# Minibinder mutations against a bacterial HD/PDEase domain-containing protein

Target sequence: MKITKELIGKIEKEAREFFQDASGCHDWSHVERVRKMALHVGKLEKANVQVLEIASLLHDIGRRDEMKSKGLFCHAEKGAELAIEILDRYCIENEMKKEIIHCIFTHRNRTTKKPESLEAKILFDADKLDSSGAVSVARDFLFAGNAGSNCLYTGNEKKLAKSKINYSYTKEDSAILEYEINLKYIKDRMLTNTGKNIAKERHKFMKDFFERFWEEVGGKK

Starting binder sequence: SDEERIERLLDRVYEVGMFRDEREDMIEDFAKFELKNMEIEIKGDEIIARFRVMGKTFELKEKLTPENELRDFSKIMGKVIQVIELEKAKQ

In silico complex, binder last:
Amino acid sequence: MKITKELIGKIEKEAREFFQDASGCHDWSHVERVRKMALHVGKLEKANVQVLEIASLLHDIGRRDEMKSKGLFCHAEKGAELAIEILDRYCIENEMKKEIIHCIFTHRNRTTKKPESLEAKILFDADKLDSSGAVSVARDFLFAGNAGSNCLYTGNEKKLAKSKINYSYTKEDSAILEYEINLKYIKDRMLTNTGKNIAKERHKFMKDFFERFWEEVGGKK
Amino acid sequence: SDEERIERLLDRVYEVGMFRDEREDMIEDFAKFELKNMEIEIKGDEIIARFRVMGKTFELKEKLTPENELRDFSKIMGKVIQVIELEKAKQ
């Protein structure tokens, strides 16, 4: 089956509808970045880019239902259910549909099934890469501000990162703490060689950014 | 009303948390816990969370200031999350 630009455009339009009633959310920009990255990695890995483009467009459509349920529904599982209905309307061939659904279902760590196909691993990597590099630094500080943080840093982040205490939403939950407990390890979660190489470079940027951050705080630069 | 105020603040915490991929597991677990096991009350200038985990009853309080409601509400939710995780880790 040949997937046309027109068909992709129709699927994109349906996917965007799931983001329109958000209260000022910009999650569609995340979907666009993930699509671009999935296609980039897919080309280098010689994967099925048609599967990747459709799967990336649909991968987060379950988030609205997840939010309405206050987290009772998993967006990966709900998104897979919704994607079946969309793909059936456009008569997507059964083997391609099964692969797209697998990609969506497995794109977060918590689901009961792991990424098994090359395409599912690529979508997983593309999604995680949005949590690494320059974009991730910006999103990290934006989150801290939105959570009501009243400081850029505490100075205790490395010590707190070694504790097993969850500081989410506390005054200690700075963007620096999030880097120390999570973002610096994203490179270690990649499933493809291309994903690992990109994550390594994006991690280097984050490391250099935060090293310079502390030099400026200390008056050295 | 206080109930509407609490609901708005809970919706905001979930909204913010849902945009940070690596914390969505924690928010999901908290949502499942909150719906079954926790009572939240605003009493004067305090927010009070009462809950039970691993057979123990907890009551946590945080001051709620009008100019920083989201931050103050987030603080008590963070404390609740910490208690739940520490109590589960003891098993």

All structures and effects on binding described here are computational predictions, not measurements.

## F19Q and R20N

The first variant combines F19Q in the binder's helix 1 with R20N in the following loop, and it ranks far better than the start. The starting design has no reliably predicted position on the target, so there are no old contacts to compare. Now Q19 rests against target G24 and hydrogen bonds to N146, while N20 lies against target F143 and hydrogen bonds to E178.

Neutral amides may fit here more easily than a bulky ring and a long cation, though neither mutation can be credited alone. Both carry forward in the running best.

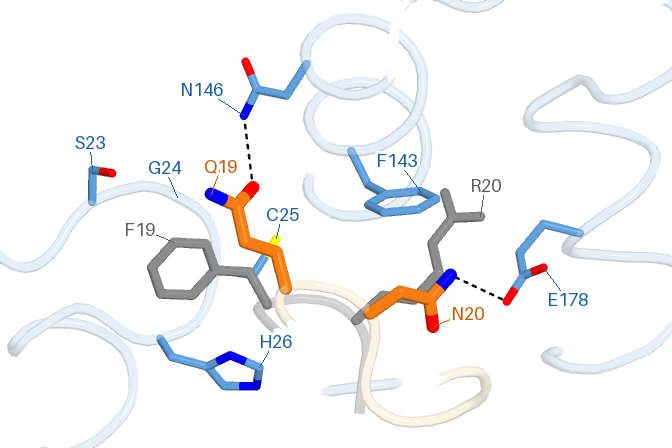
F19Q and R20N near target G24, F143, N146 and E178, with old side chains in gray, new ones in orange and target residues in blue. These views use one predicted model apiece and draw its polar contacts as dashes; the discussion ignores those that don't recur across predictions.

## G17Y and R71L

Pairing G17Y in helix 1 with R71L in helix 3 gives a variant that ranks worse. G17 only grazes target F143 and Y169, whereas the tyrosine presses against them, reaches A147 and S168, and hydrogen bonds to D173 and the Y169 backbone. The leucine keeps little of R71's contact with target G148.

Elsewhere, binder Y14 loses target M67 and G71, and binder R23 loses target F143. The added ring may displace its neighbors, or the arginine may be missed. Neither mutation is kept.

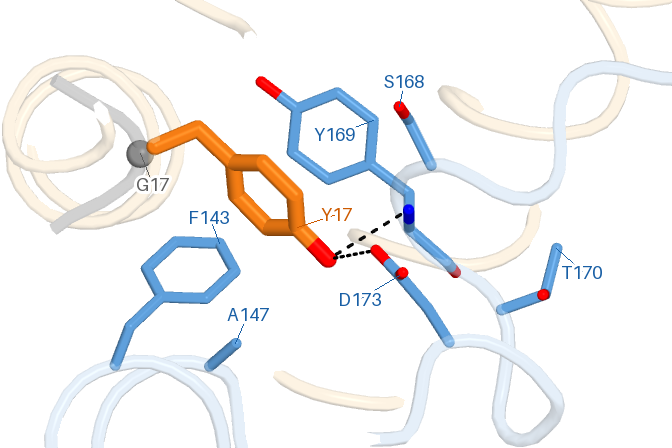
G17Y beside target F143, A147, S168, Y169 and D173.

## E24A

With E24A in helix 2, the design is expected to be a far weaker binder. The glutamate forms salt bridges with target R63 and R108, while alanine makes no lasting contact. Binder E22 also loses its hold on target K128 and I186. A methyl group is probably too short and nonpolar to serve this charged patch, and E24 stays.

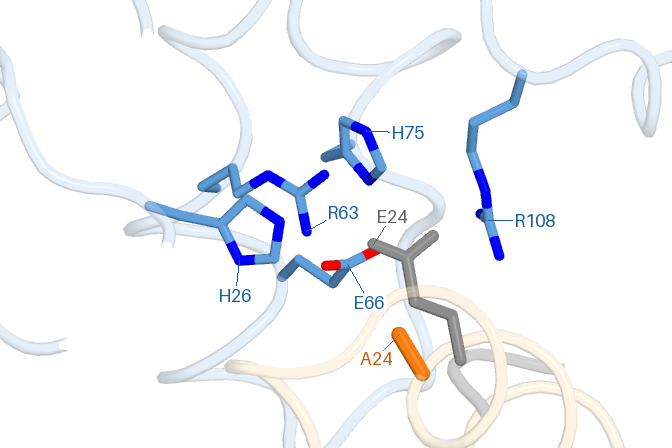
E24A with target R63, E66 and R108.

## K75N

K75N, in helix 3, ranks better. The lysine hydrogen bonds to target N150. The asparagine instead settles against target T170 and K171 and hydrogen bonds to the K171 backbone, while its own backbone pairs with that of target Y169.

Binder E62 also gains a salt bridge to target K171. A shorter, uncharged side chain plausibly lets this lysine-bearing target loop come closer. This variant becomes the running best.

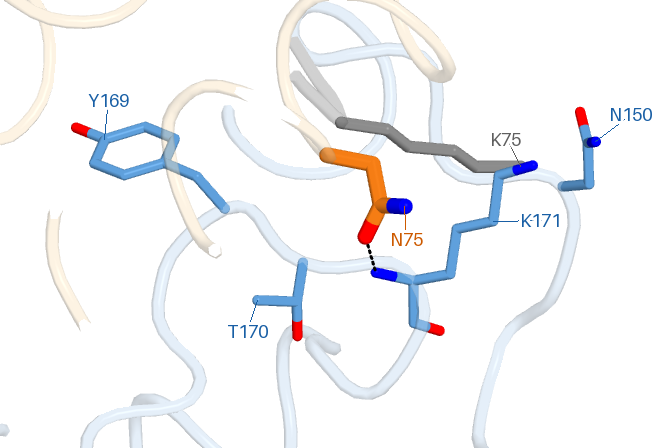
K75N among target N150, Y169, T170 and K171.

## Q19E

Back in helix 1, Q19E leaves the ranking about the same. Glutamine's hydrogen bond to target N146 gives way to contact with target G24 and hydrogen bonds to H26 and the backbone of C25 and H26. This looks like an even trade of polar partners, and the running best retains Q19.

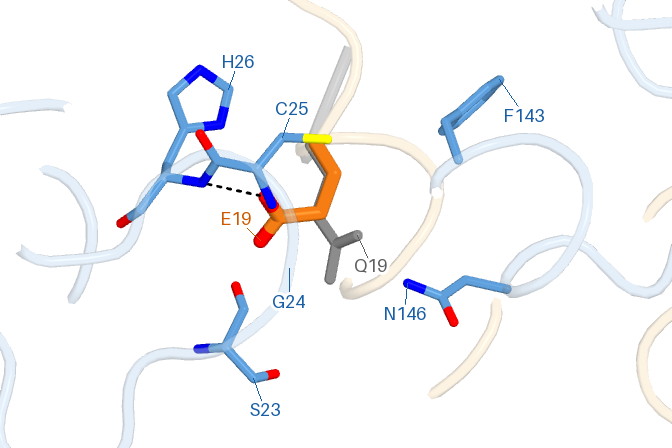
Q19E near target G24, C25, H26 and N146.

## V13F

The helix 1 mutation V13F is expected to make a stronger binder. Valine has no consistent target contact, but phenylalanine reaches target Y169, probably giving that tyrosine a broad, rigid surface to lean on. Binder A31 also gains contact with target L72, and binder E28 no longer sits close to the like-charged target E66. F13 joins the running best.

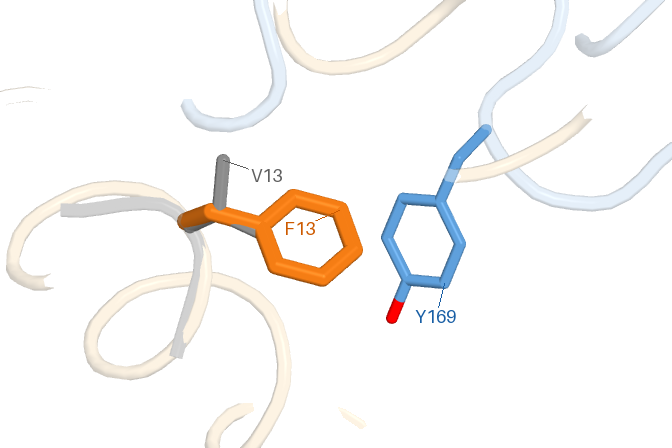
V13F next to target Y169.

## E62Y

E62Y, in strand 3, ranks about level with the running best. The salt bridge to target K171 disappears, and the tyrosine only brushes that lysine. Binder K79 meanwhile picks up contact with target T170 and a salt bridge to E172, which may offset the loss. The mutation is not carried forward.

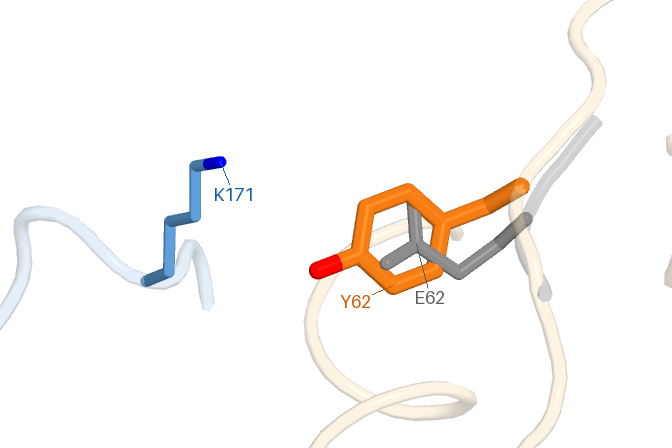
E62Y beside target K171.

## D11K and M26E

Together, D11K in helix 1 and M26E in helix 2 make little difference to the ranking. D11 forms a salt bridge with target K70, whereas the lysine finds no stable partner. At position 26, methionine's packing against target S168 and Y169 is replaced by hydrogen bonds to N166 and S168.

From this pair alone, the mutations could be individually neutral or could cancel out. The running best is unchanged.

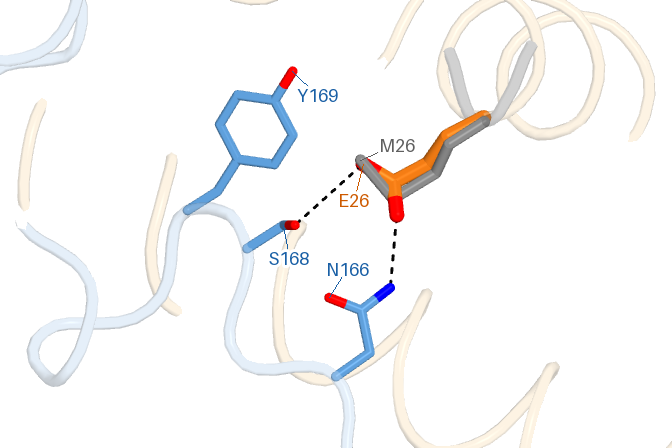
M26E with target N166, S168 and Y169.

## D11K

On its own, D11K also ranks about the same. The salt bridge to target K70 is again lost with no new partner for the lysine, which suggests that this ion pair contributes little. Salt bridges can be worth less than they appear to be, because water also stabilizes the separated charges. D11 remains in place.

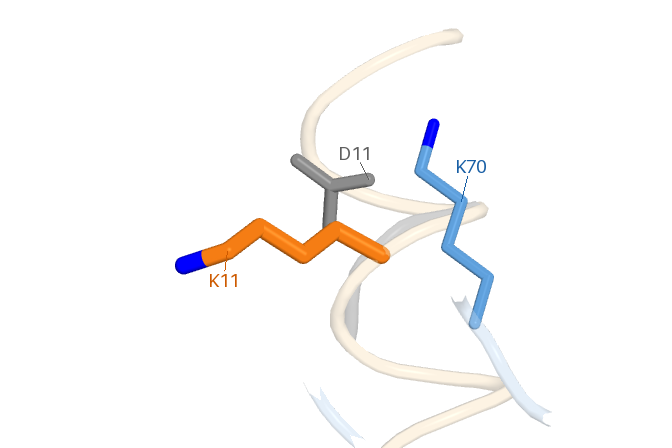
D11K near target K70.

## E24R

Reversing a charge in helix 2 with E24R is expected to leave binding roughly unchanged. The glutamate pairs with target R63 but sits near the like-charged E66. The arginine pairs with target E66 but sits near the like-charged R108. Both side chains lie against target R108.

Since the patch carries both charges, either sign can find a partner. Alongside alanine's large drop in an earlier background, this suggests that reach and a charged tip matter more than sign. The running best keeps E24.

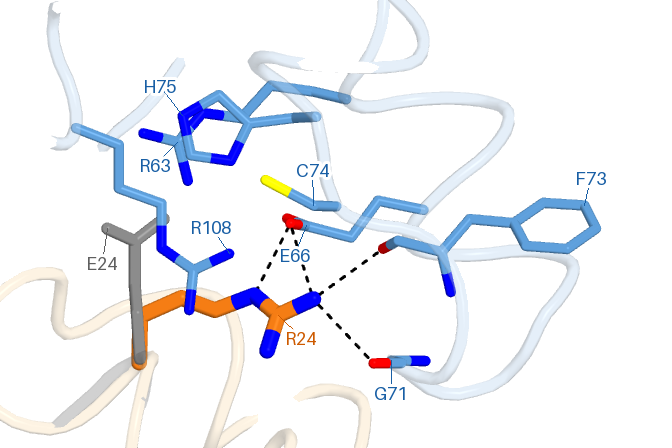
E24R among target R63, E66 and R108.

## F13M

A weaker binder is predicted for F13M in helix 1. Methionine still touches target Y169, as phenylalanine does, but binder A31 loses target L72, and binder R71 loses target G148 and N150.

With both valine and methionine ranking below phenylalanine, hydrophobicity alone seems insufficient here, and the ring's shape may help seat the surrounding interface. F13 stays.

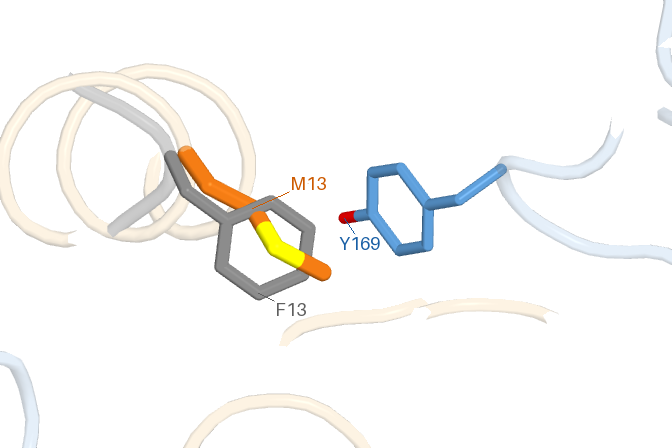
F13M beside target Y169.

## R23L and D25Y

The variant carrying R23L, in the loop before helix 2, and D25Y, within that helix, ranks worse. Leucine preserves R23's contacts with target F143, S168 and Y169 but cannot form its salt bridges to D173 and E178. Likewise, tyrosine still lies against target R110 but gives up D25's salt bridges to R108 and R110.

Binder N20 also loses its hydrogen bond to target E178. Lost charge pairing is a likely cause, although the cost cannot be assigned to either mutation. Both are dropped.

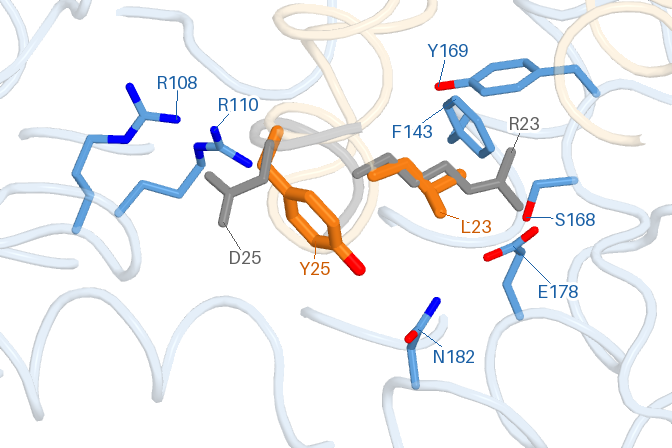
R23L and D25Y with target R108, R110, F143, Y169 and E178.

## Q82Y

In helix 3, Q82Y is expected to give a weaker binder. Both side chains contact target I165, but only glutamine hydrogen bonds to the backbone of target N166. The rigid tyrosine may be unable to put its hydroxyl where the amide sits. Binder A31 also loses target L72, and the running best holds on to Q82.

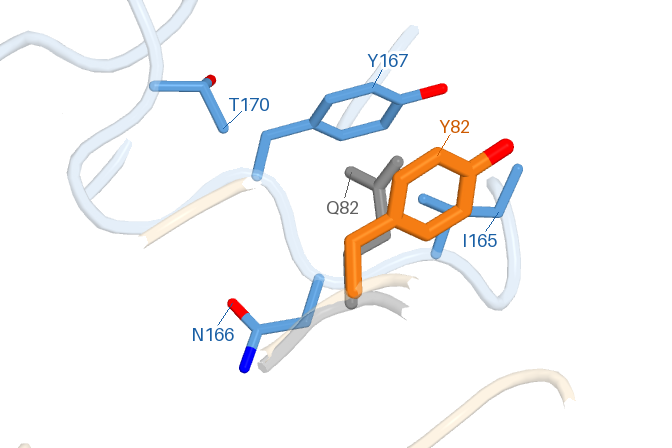
Q82Y near target I165, N166, Y167 and T170.

## M26E

Taken alone, M26E in helix 2 ranks on a par with the running best. Methionine's contacts with target S168 and Y169 again give way to hydrogen bonds with N166 and S168, and binder I81 now touches target Y169.

Both halves of the earlier D11K and M26E pair therefore look neutral individually. M26 is retained.

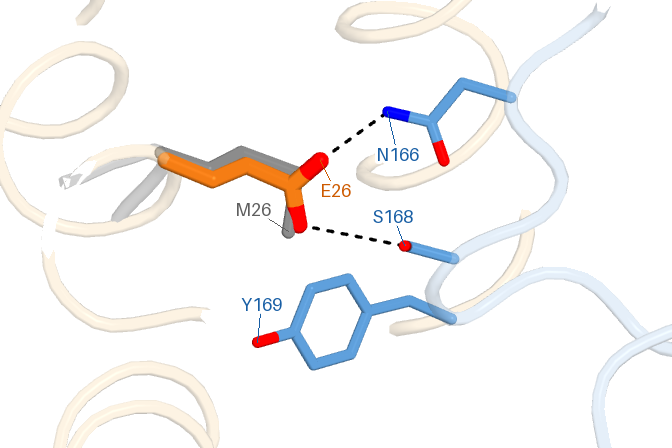
M26E alongside target N166, S168 and Y169.

## E28Q

The ranking hardly moves with E28Q in helix 2. Glutamate's salt bridges to target R108 and R110 are exchanged for hydrogen bonds to target E66, R108 and the backbone of G71 and F73. An amide can both donate and accept hydrogen bonds, which may compensate for the missing charge. The mutation is not kept.

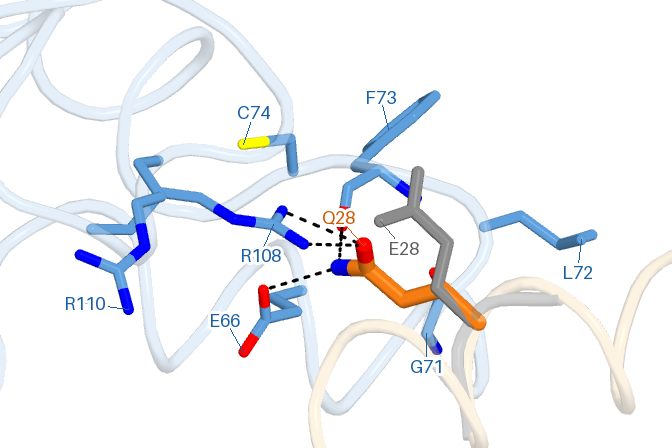
E28Q among target E66, G71, F73, R108 and R110.

## Q82R

With Q82R in helix 3, predicted binding is about as strong as before. Arginine preserves glutamine's contact with target I165 and its hydrogen bond to the N166 backbone. It adds contact with target Y167, a hydrogen bond to T170 and a salt bridge to E172.

The contacts do not explain why these additions bring no gain. Keeping the backbone hydrogen bond may, however, be why arginine is tolerated where tyrosine is not. Q82 stays.

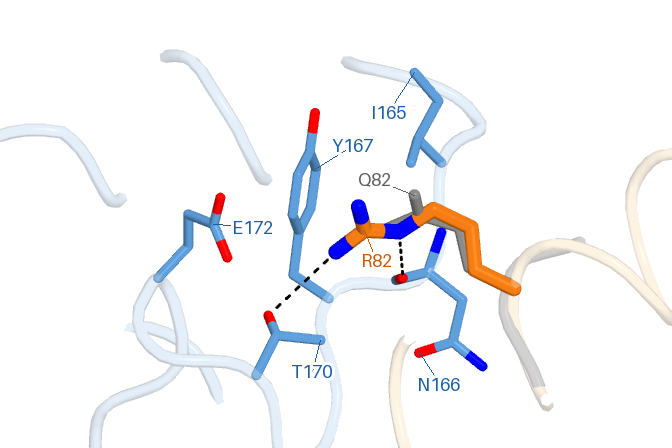
Q82R with target I165, N166, Y167, T170 and E172.

## The design with F19Q, R20N, K75N and V13F

The best design overall carries F19Q, R20N, K75N and V13F. It ranks far better than the start, and its interface is predicted with confidence.

Final binder sequence: SDEERIERLLDRFYEVGMQNDEREDMIEDFAKFELKNMEIEIKGDEIIARFRVMGKTFELKEKLTPENELRDFSNIMGKVIQVIELEKAKQ

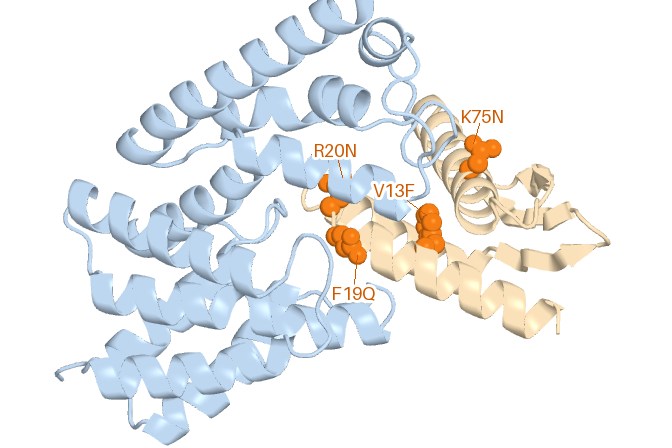
The whole final complex, with the target in pale blue, the binder in pale orange and the side chains that differ from the start as orange spheres.

## What this target wants from a binder

The predictions favor a polar stretch from the end of helix 1 into helix 2. At binder positions 19 and 20, amides facing target N146 and E178 fare far better than the phenylalanine and arginine pair, and glutamate also serves at 19. Position 24 appears to need a long, charged side chain of either sign for target R63, E66 and R108. Binder R23 and D25, tested only together, complement the target's D173 and E178 and its R108 and R110, respectively.

Along the target loop containing Y169, the favored binder residues are an aromatic phenylalanine at 13, a compact, neutral asparagine at 75, and a flexible hydrogen bond donor at 82 that reaches the target's N166 backbone. Binder positions 11, 26, 28 and 62 tolerate the replacements tried.

The predictions argue against trimming position 24 to alanine, using valine or methionine at 13, and placing tyrosine at 82. They also disfavor R23L with D25Y, which keeps packing but gives up charge pairing, and G17Y with R71L, despite the new contacts that tyrosine makes.